Tuning an antibody against a CPCC family cysteine-rich protein

The antibody covers a surface built mostly of loops, with a short helical stretch, on a CPCC family cysteine-rich protein from Allisonella. This surface combines exposed backbone, aromatic side chains and charged residues. All structures and binding effects described here are computed estimates that only experiments could confirm.

Target sequence: MEEADRSHICPVCRKHKFKWFNASEECSVCGWIDDAVQEKYPDWGGCQNDMSLNEARKAYKEGRPIE

Starting antibody Fv: VH: QVQLVESGGGLVKPGGSLRLSCAASGFIISSYAVNWVRQAPGKGLEWVGRIRRKNNSVTTDHAAPVKGRFAISRDDSENTLYLQMNSLKTEDTAVYYCTTILLIYVGGESEPEFVWGQGTMVTVSS VL: DIQMTQSPSSLSASVGDRVTITCRAGQSVGKNVNWYQQKPGKAPKLLIYAADTLYSGVPSRFSGSGSGTDFTLTISSLQREDFATYYCQQWRTGLSFGGGTKVEIK

A model of the two together, with the target as the first chain:
Amino acid sequence: MEEADRSHICPVCRKHKFKWFNASEECSVCGWIDDAVQEKYPDWGGCQNDMSLNEARKAYKEGRPIE
Amino acid sequence: QVQLVESGGGLVKPGGSLRLSCAASGFIISSYAVNWVRQAPGKGLEWVGRIRRKNNSVTTDHAAPVKGRFAISRDDSENTLYLQMNSLKTEDTAVYYCTTILLIYVGGESEPEFVWGQGTMVTVSS
Amino acid sequence: DIQMTQSPSSLSASVGDRVTITCRAGQSVGKNVNWYQQKPGKAPKLLIYAADTLYSGVPSRFSGSGSGTDFTLTISSLQREDFATYYCQQWRTGLSFGGGTKVEIK
């Protein structure tokens, strides 16, 4: 898949570059697991990450762990 | 076209073991959290466990009734995950499904798909 | 695990009736609730996802509503092919299912 070959920046912390798109890479800075569904639907939890993308962004800003 | 297919069900005696397979086609199974769900005859749907990647490793979670007896694993080269069931009890009798959520692309747009297999029957009886 | 309490456990209704099924989550699940229809011997079939979004190919007589802890599936005019068991499911953390509602058509 072309998407699996594309790199991109962690959408939570923006400090980590994922090598592959949607390949279950875990951000080494904040712990966000790359998940194409949660990026398209940023209020959806219960995918690779229990938190939604929006919840994870809030947790990161507040210094709480990503889950 | 995306698909999950379970197999490996059958009849087994209490205390026995069985390994179920969930083969994926049309998508890369290691990119998604995948769940096992079961349904006893005439009963409701029950979550069994989940496999995903967390803490830079494969991580699994299981429902309390099966914890310590069931184990989920994945073979990425075969695009397949497994449910190893040990110390089987009669109450483990059920149809077992694997399920996930993913994106599909149609005409340059993506939409979610909630993928379920057709299930495989496990019967635990003496 | 998030407990899902579904009611009623069963109901009987006539063709053309409005049918309402409810689910309550033990804690907030946002809009991470799906509704499924299941007929004997078949895998569950998705009707509604994300609490209120109708799945492609599902008749418009089906609708969903709710957010947080309280969710409703409505069938506006029951048809003969709608006899089945219906399940709610949360997917906020793990998966958990309501106990099901068996809809019988007279």

Antibody residues are marked HC (heavy chain) or LC (light chain), and unmarked residues belong to the target. Numbering is sequential along each chain.

At the start, HC CDR1 and CDR2 meet N22, S24, E26 and Q48, with HC R50 and HC R52 forming salt bridges to D50. HC CDR3 lies across A36, V37, K40 and Y41, and joins the light chain around W44. LC R92 pairs with E55. Each round is compared with the current lead, initially this antibody, and its changes carry forward only if it ranks better.

Round 1 combines HC R52L, HC F114L and LC N32H, and is predicted to be strongly deleterious. No reliable binding pose emerges. Leucine cannot reproduce the bonds from HC R52 to D50 and the Q48 backbone, but the other changes also alter residues touching W44 and G45, so the cause is uncertain.

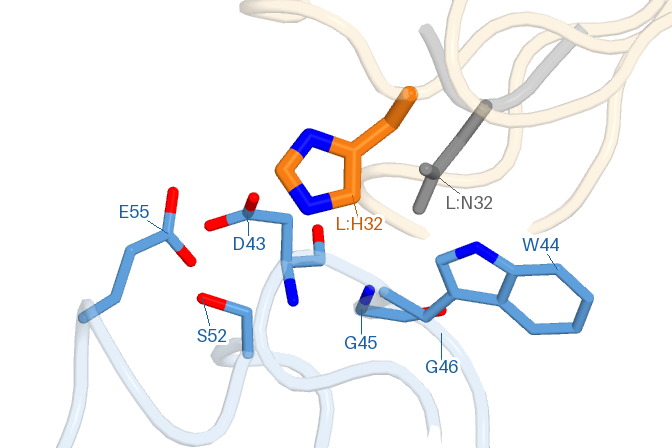
LC N32H near target D43, W44 and G45, with the old side chain gray, the new one orange and target residues blue. Here and below, any dashes link polar atoms that lie close in one sampled model; the text follows the consensus of the predictions, so the two can differ.

In round 2, HC L102N, HC E111L and HC P112M are expected to hurt. Methionine still rests against Y41 and W44, while the other two CDR3 positions had only marginal contacts. The contacts explain little, though replacing proline may loosen the loop.

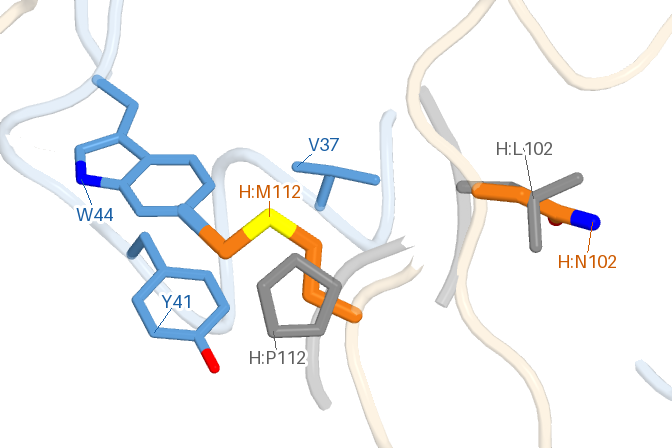
HC P112M and HC L102N with target V37, Y41 and W44.

Round 3 tries HC S31N, HC I101V and HC Y105N, with a predicted neutral result. Asparagine at HC 31 keeps the hydrogen bond to the N22 backbone and reaches A23 and S24. Meanwhile, the shorter valine eases away from V37 and HC S110 loses a hydrogen bond to K40, so gains and losses may cancel.

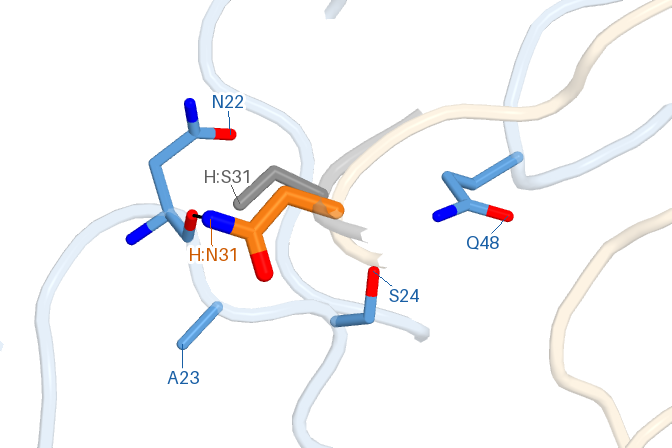
HC S31N beside target N22, A23, S24 and Q48.

HC R50L, HC R52Y and HC S110D make up round 4, which ranks far worse. The model cannot place this antibody with confidence. Both arginines that paired with D50 are gone, plausibly leaving that carboxylate without a charged partner.

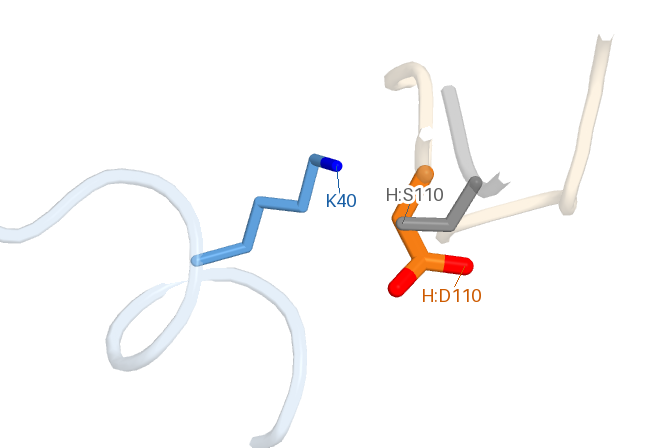
HC S110D near target K40, with the variant laid onto the earlier design's pose.

Round 5 brings HC I101V, HC P112V and LC T93R, which together are predicted to be beneficial. In LC CDR3, threonine only grazed D50, whereas the long, positive arginine forms a salt bridge with it. This is the likeliest gain, since HC V112 simply preserves contact with Y41 and W44 and HC V101 touches the target lightly. LC R92 loses its backbone bond to G46, but the variant becomes the current lead.

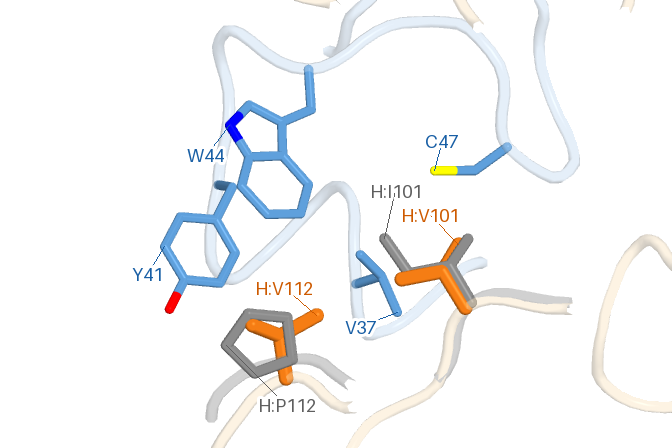
HC P112V and HC I101V among target V37, Y41, W44 and C47.

For round 6, HC A33G, HC R52Y and HC S110T are predicted to be very harmful. Again there is no dependable pose. Every variant lacking HC R52 has behaved this way, suggesting that its grip on Q48 and D50 anchors the complex, although it never changes alone.

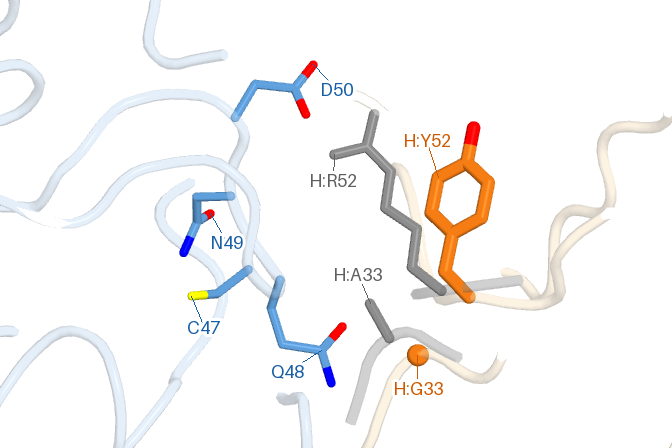
HC R52Y and HC A33G near target C47, Q48, N49 and D50.

With HC N55Y, HC L103V and HC S110D, round 7 ranks worse. The tyrosine and aspartate keep backbone hydrogen bonds to E26 and K40, respectively. However, aspartate loses serine's side-chain bond without forming a salt bridge, and valine covers A36 and V37 but falls short of K40. Reduced coverage of the helix may contribute.

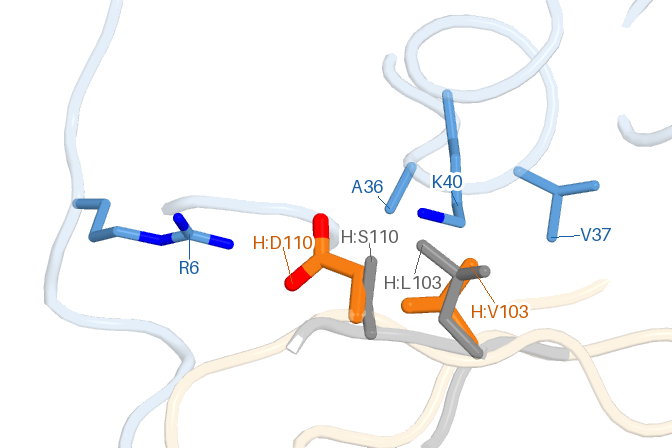
HC L103V and HC S110D facing target A36, V37 and K40.

The round 8 changes, HC G26S, HC Y105Q and HC S110T, are predicted to be harmless but bring no gain. Contacts with M1 and E3 fade, threonine leans on K40 without hydrogen bonding, and some packing on Y41 and W44 slips. The target's N-terminus and the hydrogen bonds to K40 therefore look dispensable.

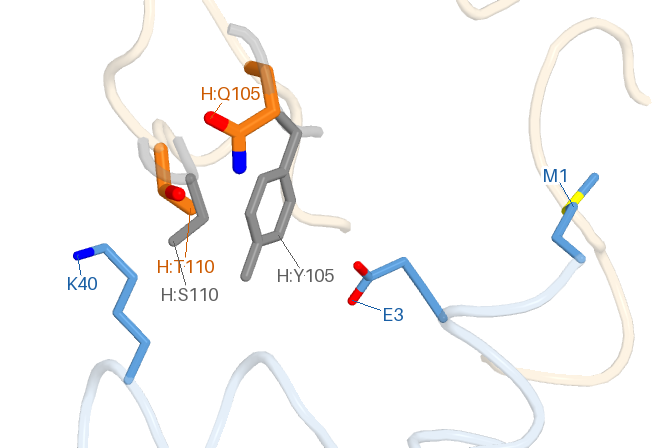
HC S110T and HC Y105Q with target M1, E3 and K40.

Round 9 introduces HC G26E, HC Y32F and HC L103Y, and is expected to hurt badly. Phenylalanine lacks the hydroxyl of HC Y32 and loses the hydrogen bond to N22. Neighboring CDR1 bonds to N22 and S24 disappear too. HC Y103 extends to F21, but that extra packing apparently cannot make up for the damaged polar network.

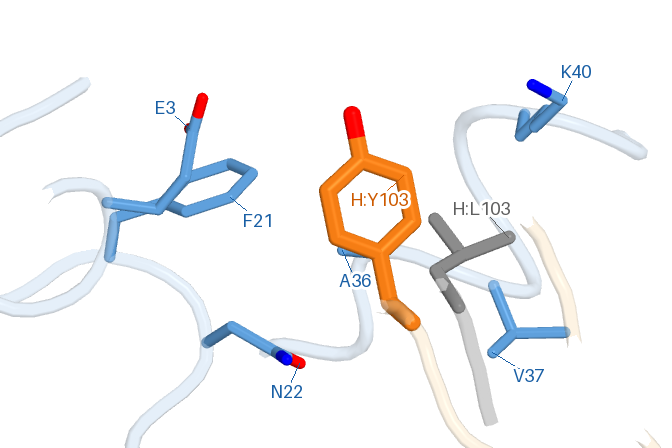
HC L103Y near target F21, A36, V37 and K40.

Round 10, with HC S31G, HC R53F and HC L103M, is predicted to be deleterious. Glycine has no side chain to engage N22, and phenylalanine gives up the close contacts HC R53 made with S24 and Q48. Methionine covers the same residues as leucine, so the CDR1 and CDR2 losses are the more evident explanation.

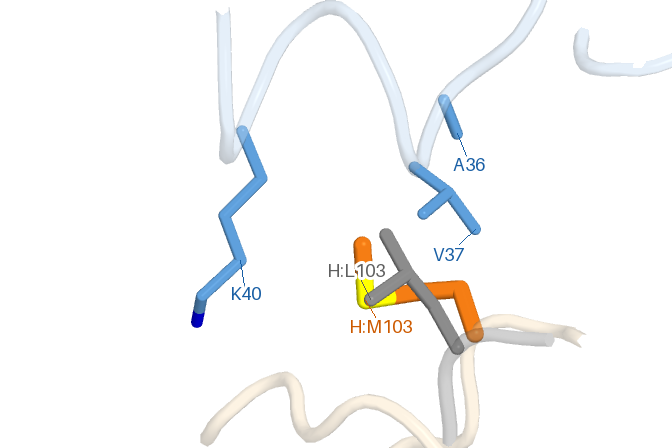
HC L103M against target A36, V37 and K40.

In round 11, HC S110E, HC V112P and LC W91F are expected to help. The smaller phenylalanine ring stays against W44, and its backbone now hydrogen bonds to that of G46. LC N32 gains a bond to the D43 backbone, and LC R93 moves its salt bridge from D50 to E55. The restored proline retains Y41 and W44, while glutamate only brushes K40. A closer fit to the target's glycine-rich loop may explain the gain, and this becomes the current lead.

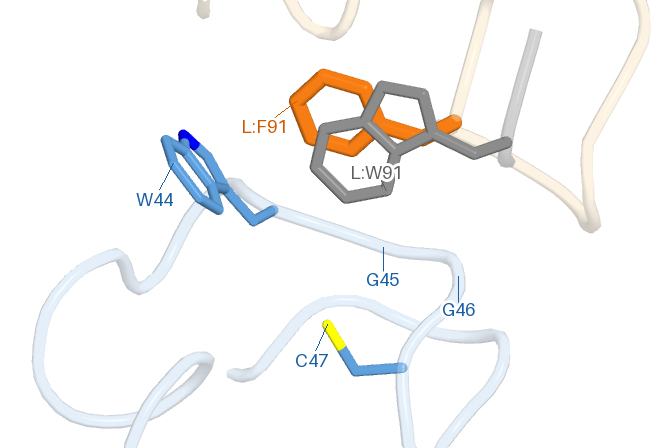
LC W91F beside target W44, G45, G46 and C47.

Round 12 adds HC S31H, HC A33L and LC R92K, and ranks better. Histidine keeps the bond to the N22 backbone while reaching A23 and S24. Leucine extends alanine's contact with C47 to Q48, and lysine preserves the salt bridge to E55. Asparagine made similar contacts at HC 31 in a neutral round, so the leucine's added packing may matter, though no change is isolated. All three enter the current lead.

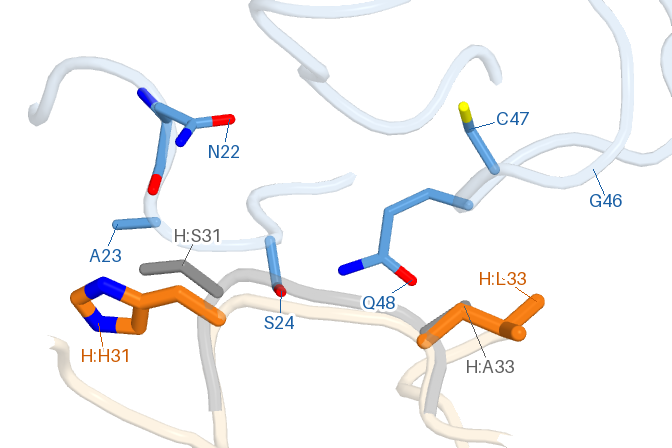
HC S31H and HC A33L with target N22, A23, S24, C47 and Q48.

HC Y32N, LC F91L and LC K92V, in round 13, are predicted to be harmful. The short asparagine loses tyrosine's bond to N22, and HC H31 loses its own, echoing round 9. Valine cannot form a salt bridge with E55. Leucine still touches W44, but its backbone bond shifts from G46 to G45.

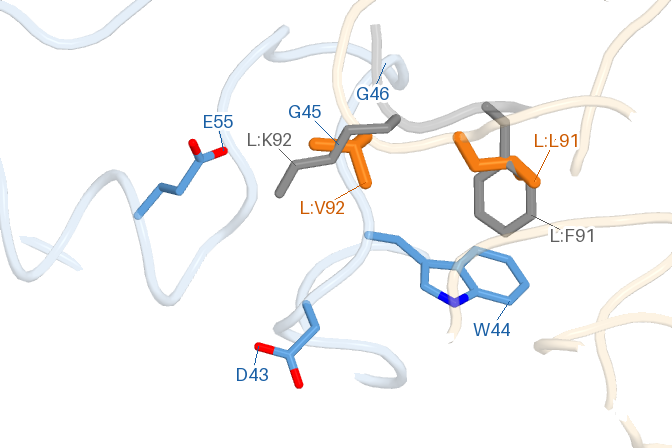
LC K92V and LC F91L near target W44, G45, G46 and E55.

Round 14 tests HC P112R, LC F91W and LC R93Q, and ranks much worse. HC R112 gains a hydrogen bond to Y41, but uncharged glutamine loses the hold LC R93 had on E55 and the D50 backbone. With tryptophan back, the bonds to G46 and D43 gained in round 11 vanish, supporting a preference for the smaller ring.

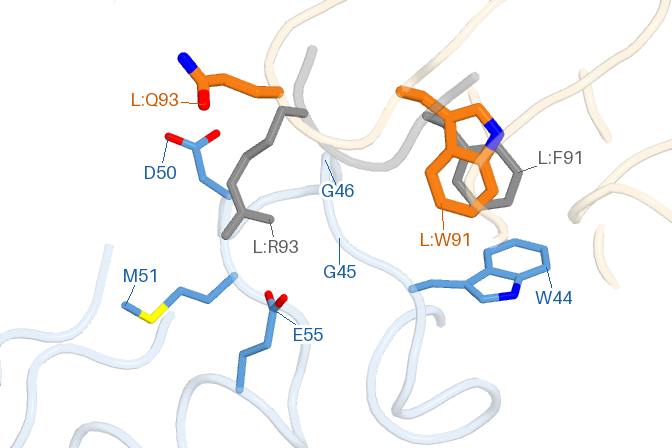
LC F91W and LC R93Q with target W44, G45, G46, D50 and E55.

In round 15, HC N55V, HC V101I and LC R93N are predicted to be strongly deleterious. Valine keeps the backbone bond to E26 and isoleucine regains packing on V37, yet asparagine only skims D50 and misses E55. As in round 14, a large drop accompanies the loss of LC R93, pointing to its charge and reach.

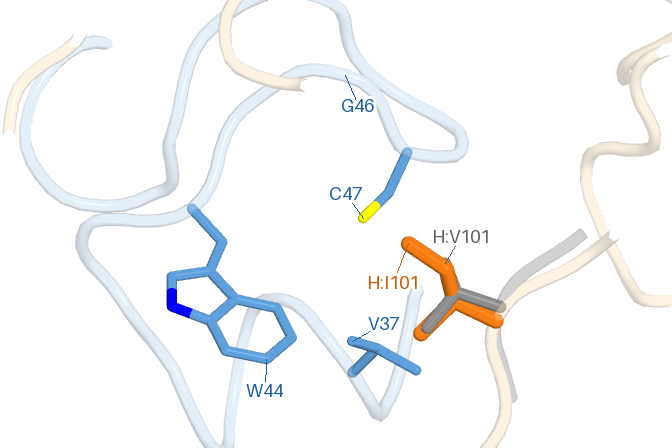
HC V101I among target V37, W44, G46 and C47.

The best design is the lead from round 12, which ranks far better than the start and has a confidently predicted interface. It carries HC S31H, HC A33L, HC I101V, HC S110E, LC W91F, LC R92K and LC T93R, with HC 112 back to proline.

Final antibody Fv: VH: QVQLVESGGGLVKPGGSLRLSCAASGFIISHYLVNWVRQAPGKGLEWVGRIRRKNNSVTTDHAAPVKGRFAISRDDSENTLYLQMNSLKTEDTAVYYCTTVLLIYVGGEEEPEFVWGQGTMVTVSS VL: DIQMTQSPSSLSASVGDRVTITCRAGQSVGKNVNWYQQKPGKAPKLLIYAADTLYSGVPSRFSGSGSGTDFTLTISSLQREDFATYYCQQFKRGLSFGGGTKVEIK

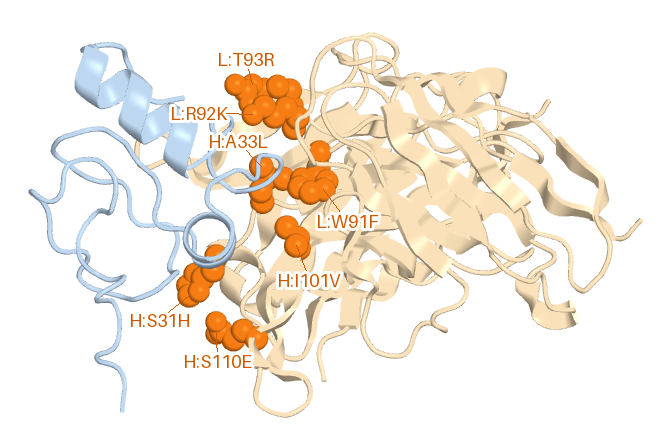
The whole final complex, with the target pale blue, the antibody pale orange and side chains that differ from the start as orange spheres.

For this target, the predictions favor long, positive side chains facing the acidic pair: HC R50 and HC R52 for D50, and LC K92 and LC R93 for E55. Around N22 and S24, they favor hydrogen bonding from the HC Y32 hydroxyl and a polar side chain such as histidine at HC 31. W44 suits a nonpolar enclosure including HC P112, HC F114 and LC F91, with LC N32 bonding to the nearby backbone. Leucine fits at HC 33, against C47 and Q48, and at HC 103, against the helix.

Because the changes come in groups, these individual preferences remain inferences. HC 105 and HC 110 appear comparatively tolerant. The predictions argue most clearly against removing the positive charges, dropping the bonds to N22, or accepting extra packing at the expense of either.